# Mutating a minibinder against a Bacillaceae nucleotidyltransferase domain-containing protein

The target was a nucleotidyltransferase domain-containing protein from Bacillaceae.

Target sequence: MYGLSQYSKGELTSIIMSHIDETLDDFDLDIKKIAIIGSRLYGNFHAESDLDIVIEYSGTEREDDVFHNLMEEPLYIDHIKVDFLPYWDLNGEGIGNRKHIVLFDDSYHYY

Starting binder: NKKEEKEFKKQQKKVMKLLKKLYKIAEKQKSPKLRNLMNLFFKYYFKFKRLRKKGKYKEAKKLIKLIKERLKKILKAQ

The two are predicted to dock like this:
Amino acid sequence: MYGLSQYSKGELTSIIMSHIDETLDDFDLDIKKIAIIGSRLYGNFHAESDLDIVIEYSGTEREDDVFHNLMEEPLYIDHIKVDFLPYWDLNGEGIGNRKHIVLFDDSYHYY
Amino acid sequence: NKKEEKEFKKQQKKVMKLLKKLYKIAEKQKSPKLRNLMNLFFKYYFKFKRLRKKGKYKEAKKLIKLIKERLKKILKAQ
Repeated sequence: MYGLSQYSKGELTSIIMSHIDETLDDFDLDIKKIAIIGSRLYGNFHAESDLDIVIEYSGTEREDDVFHNLMEEPLYIDHIKVDFLPYWDLNGEGIGNRKHIVLFDDSYHYY
Repeated sequence: NKKEEKEFKKQQKKVMKLLKKLYKIAEKQKSPKLRNLMNLFFKYYFKFKRLRKKGKYKEAKKLIKLIKERLKKILKAQ
């Protein structure tokens, strides 16, 4: 992942998951998938580009309420802003066909 | 409810601290198995939060206790 190569996928997952947990603690929602998308997955990113994170969730919480709460408590990793993009799963797939790196997947099977 | 919720928040902090320790070990060892365990524990942790939010406190207590004990056992084995 460009511009954040000193972080492992596990470290980024820990930081991002902890923030989501704290920020959305009062919400009644089921996290389905969390993934990195956007320019930092391509070789032409800007040093000041956001780190884009999709959160696919289910439940009754409105997408706008989730987005607003995440926006009010911003996360920075080495001065890079993390841009949270919540998608209510009844509106369809948030990631779609885009290039992405999965940080969490509720459907993942443990072997 | 208020007393139970305060205790749940305390247990959530303990479990998240243990998860952070597991992240450090999984990264150091570059272990796909430990990474898969991380995803599994987050899945159960979020299930615990759903049970708590629904007021299913007996089930939530059982689940958060199980998560904590399993994480401690895995961390000891490392």

Every structure and binding outcome here came from computation, not from experiment.

## 1. F42Y

F42Y, in the binder's second helix, ranked higher than the starting design. Both rings rested against target M17 and F104, so the hydroxyl's benefit had no obvious local explanation. Elsewhere, binder R52 gained a hydrogen bond to the backbone of target D25, and binder M16 shifted from target D21 to S18. This mutant became the baseline.

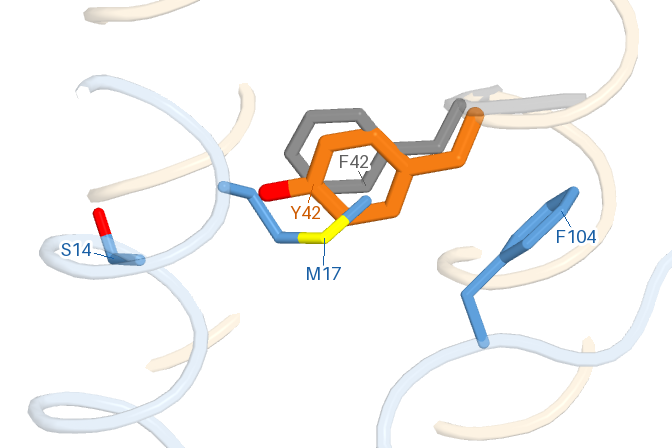
F42Y, with the old side chain in gray, the new one in orange, and target S14, M17 and F104 in blue. Here and below, any dashes link polar atoms that lie close in one sampled model; the text goes by what most predictions agree on, which may be fewer bonds.

## 2. K9Y

K9Y, in the first helix, was predicted to impair binding. Lysine had formed a salt bridge with target D25, whereas the neutral tyrosine found no lasting partner. Binder L40 also lost touch with target Y110, and the baseline stood.

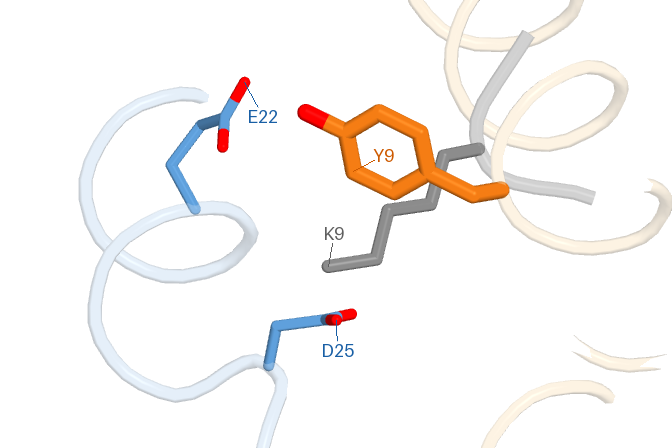
K9Y beside target E22 and D25.

## 3. K43E

K43E, in the second helix, brought a large predicted loss. Lysine had lain against target F104 and D106 and hydrogen-bonded to the D106 backbone. The mutant could not be placed reliably on the target, so repulsion between glutamate and this acidic loop was only a plausible cause.

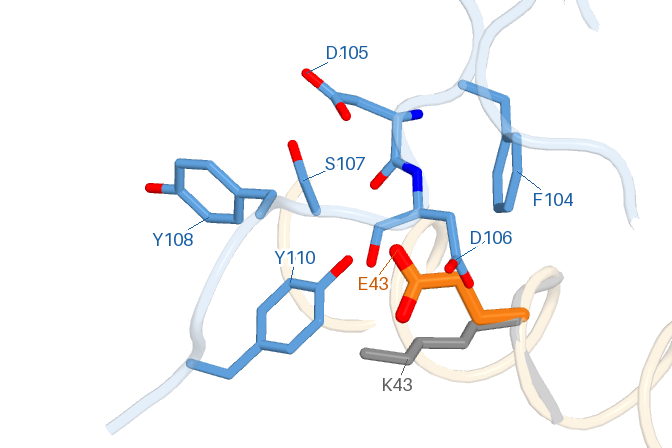
K43E overlaid on the baseline's pose, with target F104, D105, D106 and Y108.

## 4. Q12N

With Q12N in the first helix, the design ranked far lower. Glutamine had only grazed target D21 and D25, yet shortening it by one carbon left the binding arrangement uncertain. Such faint contacts did not explain so large a drop.

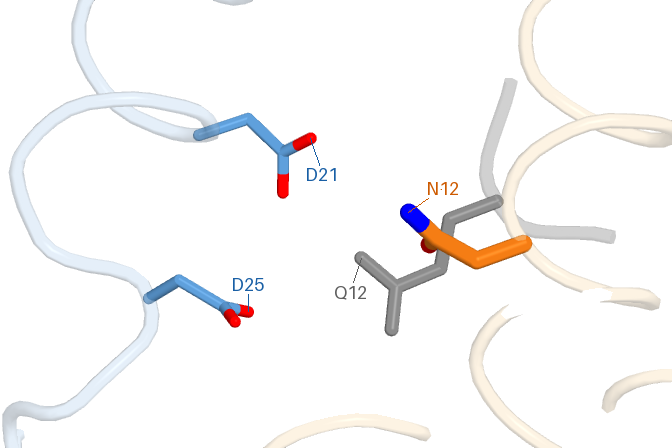
Q12N near target D21 and D25.

## 5. E27D

E27D, in the first helix, produced a large predicted gain. Glutamate had leaned on target S8 and K9. Aspartate sat against target S8 and G10, hydrogen-bonding to S8 and the G10 backbone. The shorter side chain apparently placed its carboxylate well at the start of a target helix, where backbone NH groups are often free.

Binder M16, R35 and K53 also gained contacts with target D21, K9 and D28, respectively. The baseline became F42Y/E27D.

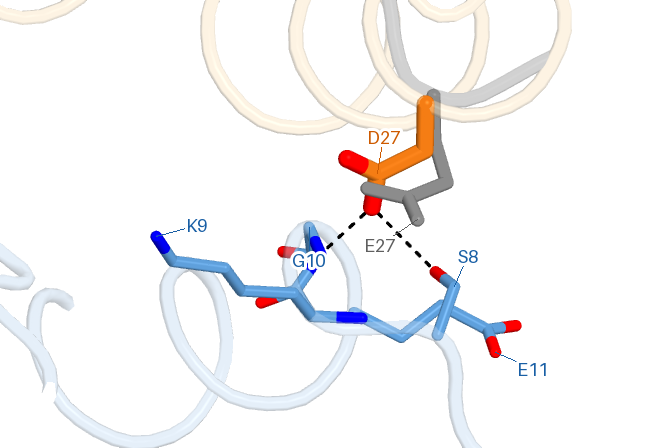
E27D with target S8, K9, G10 and E11.

## 6. D27Q

Predicted affinity was far lower with D27Q. Glutamine kept the hydrogen bond to target S8 but lost both interactions with G10. Since glutamate had also trailed aspartate, the extra carbon probably suited this site poorly, though losing the charge may have mattered too.

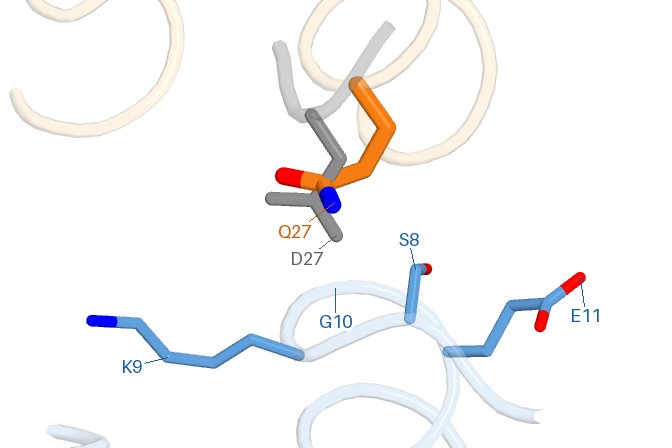
D27Q with target S8, K9, G10 and E11.

## 7. Y42F

The reversion Y42F ranked lower than the baseline. Phenylalanine still met target M17 and F104, but binder R35 and R50 lost their respective contacts with target K9 and L29. Tyrosine, now preferred in two backgrounds, was retained and may have acted indirectly.

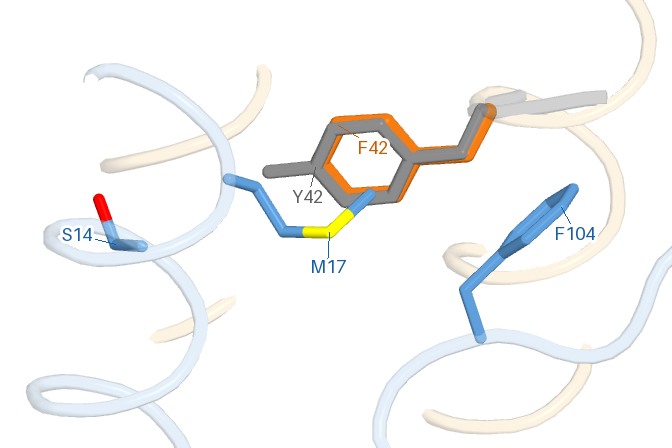
Y42F beside target S14, M17 and F104.

## 8. F46Y

F46Y, in the second helix, was expected to make a much weaker binder. Either ring nestled among target M17, I31 and F104, while several contacts elsewhere rearranged. A hydroxyl is costly to bury without a partner, which may explain why this hydrophobic patch favored phenylalanine although binder position 42 favored tyrosine.

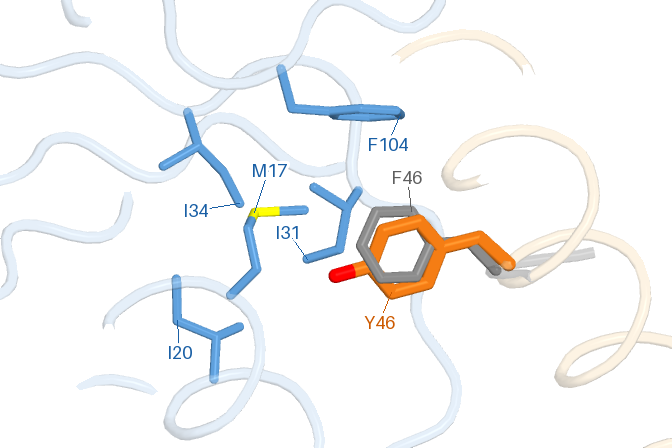
F46Y among target M17, I20, I31, I34 and F104.

## 9. R50Y

The second-helix mutation R50Y ranked far lower. Arginine had stretched along target L29 and D30, forming a salt bridge with the latter. Tyrosine held no stable contact, suggesting that a neutral ring could not replace a flexible, positive side chain here.

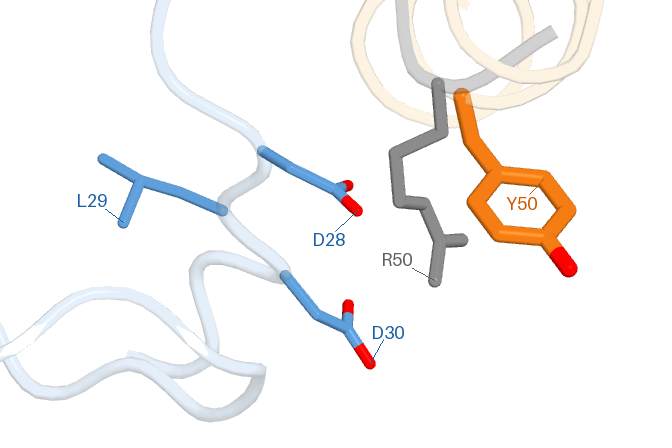
R50Y near target D28, L29 and D30.

## 10. R52T

R52T, also in the second helix, was predicted to impair binding severely. Arginine had held target D25 through a salt bridge and a backbone hydrogen bond. The short, uncharged threonine made neither, and binder K53 lost its salt bridge to target D26.

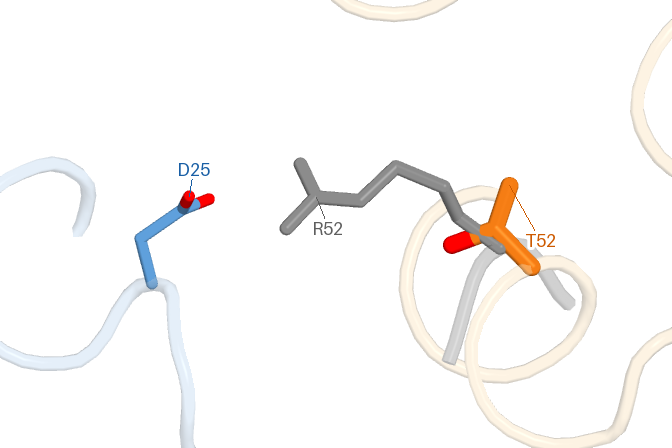
R52T and target D25.

## 11. L37K

L37K, in the second helix, left predicted affinity about the same. Leucine had merely brushed target Y110, and lysine made no persistent contact, so the position seemed peripheral. The baseline kept leucine.

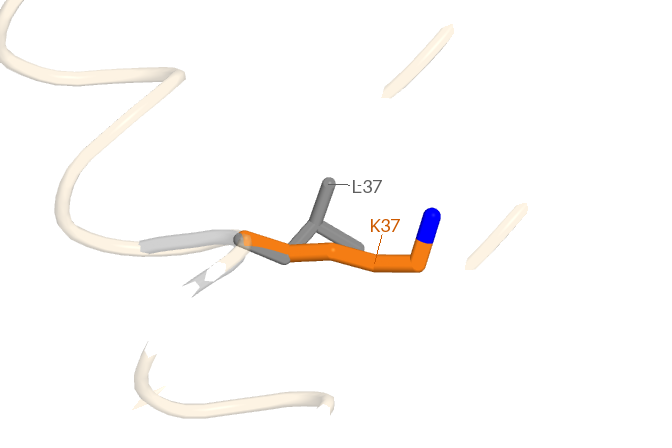
L37K, with no target residue close enough to be drawn.

## 12. Q12E

A large predicted loss followed Q12E. In this baseline, glutamine hydrogen-bonded to target D25. Glutamate instead put a negative charge near target D21 and D25, probably repelling both. Binder K49 and R52 also lost their hydrogen bonds to the backbone of those residues.

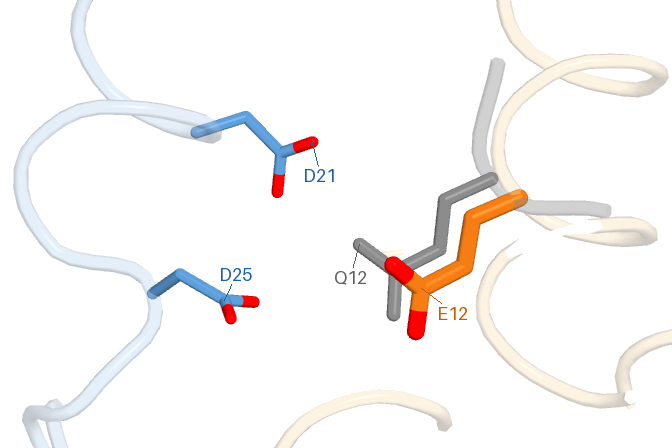
Q12E near target D21 and D25.

## 13. R52W

The R52W mutant ranked far below the baseline. Tryptophan gave up both of arginine's bonds to target D25 and found no steady replacement, while binder Q12 lost its hydrogen bond to the same residue. Bulk seemed no substitute for charge.

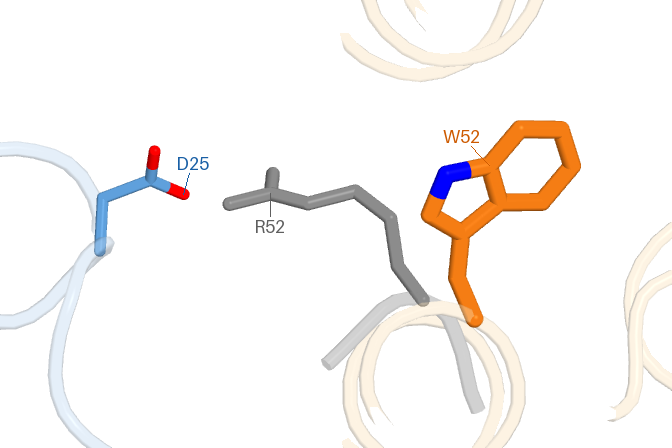
R52W and target D25.

## 14. R52K

R52K lowered predicted affinity, though less than threonine or tryptophan had. Lysine preserved the salt bridge to target D25 but not the backbone hydrogen bond. Together, the three substitutions suggested that positive charge did part of the work and that arginine's branched, hydrogen-bonding tip added more.

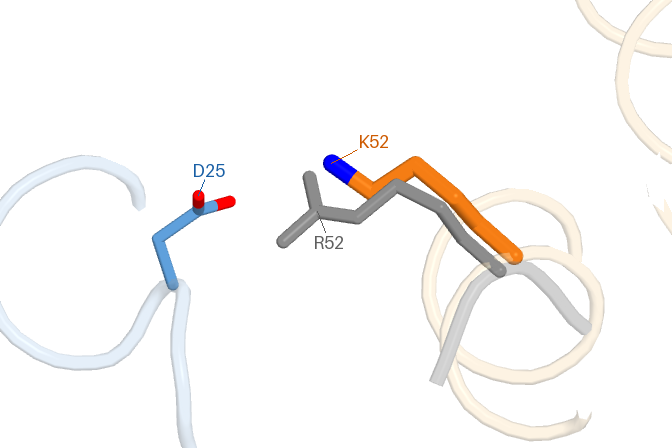
R52K and target D25.

## 15. K53H

K53H, in the second helix, was predicted to improve binding. Like lysine, histidine lay against target D26, F27 and D28 and hydrogen-bonded to the D25 backbone. It traded the salt bridge with target D26 for a hydrogen bond to the F27 backbone. Holding this loop's backbone at two points may have been worth more than the ion pair. The baseline became F42Y/E27D/K53H.

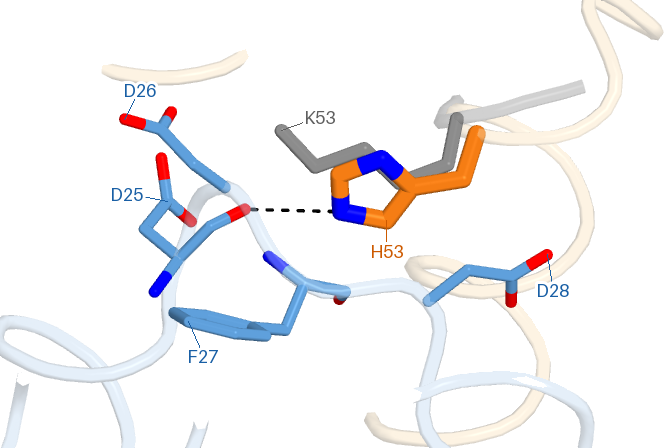
K53H with target D25, D26, F27 and D28.

## 16. H53R

H53R was expected to be a far weaker binder. Arginine reached further along the target loop, forming salt bridges with D28 and D30 and a hydrogen bond to the L29 backbone. It abandoned both of histidine's backbone bonds, and binder K54 lost its salt bridge to target D28. The new ion pairs apparently could not compensate.

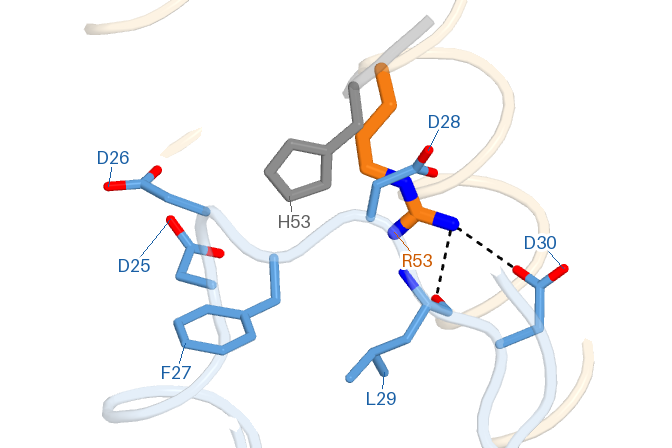
H53R along target residues D25 to D30.

## 17. R50W

Predicted affinity fell sharply with R50W. Tryptophan only skimmed target D28, losing arginine's packing against target L29 and D30 and its salt bridge to D30. As with tyrosine, an aromatic ring seemed a poor match for this acidic stretch.

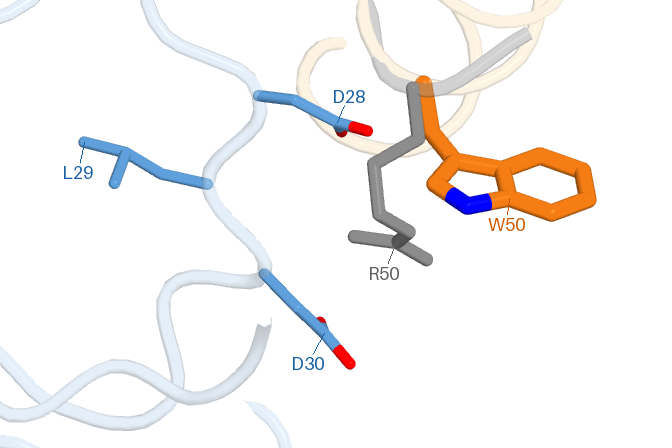
R50W near target D28, L29 and D30.

## 18. K54N

K54N, in the second helix, ranked about level with the baseline. Lysine's salt bridge to target D28 gave way to a glancing contact, but binder R50 formed its own bridge to D28, perhaps offsetting the loss. The mutation was not carried forward.

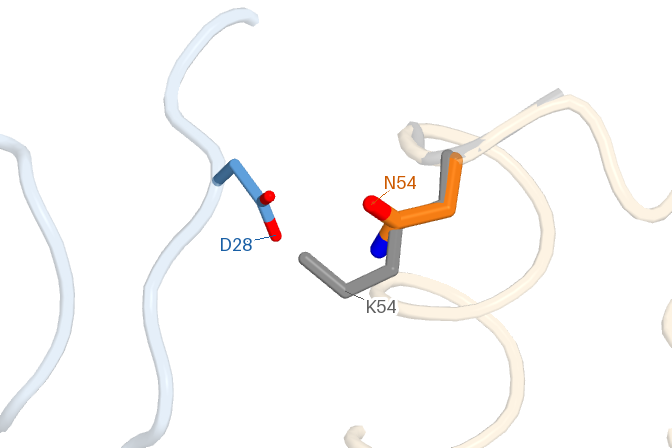
K54N and target D28.

## What this target wants from a binder

The best design was F42Y/E27D/K53H, which ranked far higher than the start and had a confidently predicted interface.

Final binder: NKKEEKEFKKQQKKVMKLLKKLYKIADKQKSPKLRNLMNLFYKYYFKFKRLRHKGKYKEAKKLIKLIKERLKKILKAQ

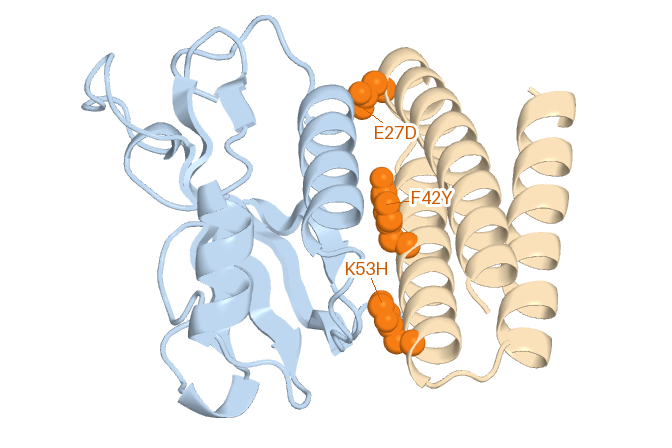
The final complex, with the target in pale blue, the binder in pale orange and the F42Y/E27D/K53H side chains as orange spheres.

The predictions favored an aromatic center, with binder Y42 and F46 against target M17 and F104, and no hydroxyl at position 46. On either side, they favored side chains able to hydrogen-bond to the target's backbone: a short aspartate at binder position 27 for target G10 and E11, and histidine at 53 for target D25 and F27.

The target's acidic surface was best matched by positive charges and hydrogen-bond donors, with binder K9, Q12 and R52 around target D25, and binder R50 at target D30. Binder Y23, N36, N39, Y45 and K49 also lined the modelled interface but were never varied, while positions 37 and 54 each tolerated the one substitution tried.

The predictions disfavored glutamate at binder positions 12 and 43, a shorter amide at 12, longer side chains at 27, and aromatic rings at 9, 50 and 52. Positive charge alone was not enough, since lysine at 52 and arginine at 53 both formed salt bridges and still ranked lower.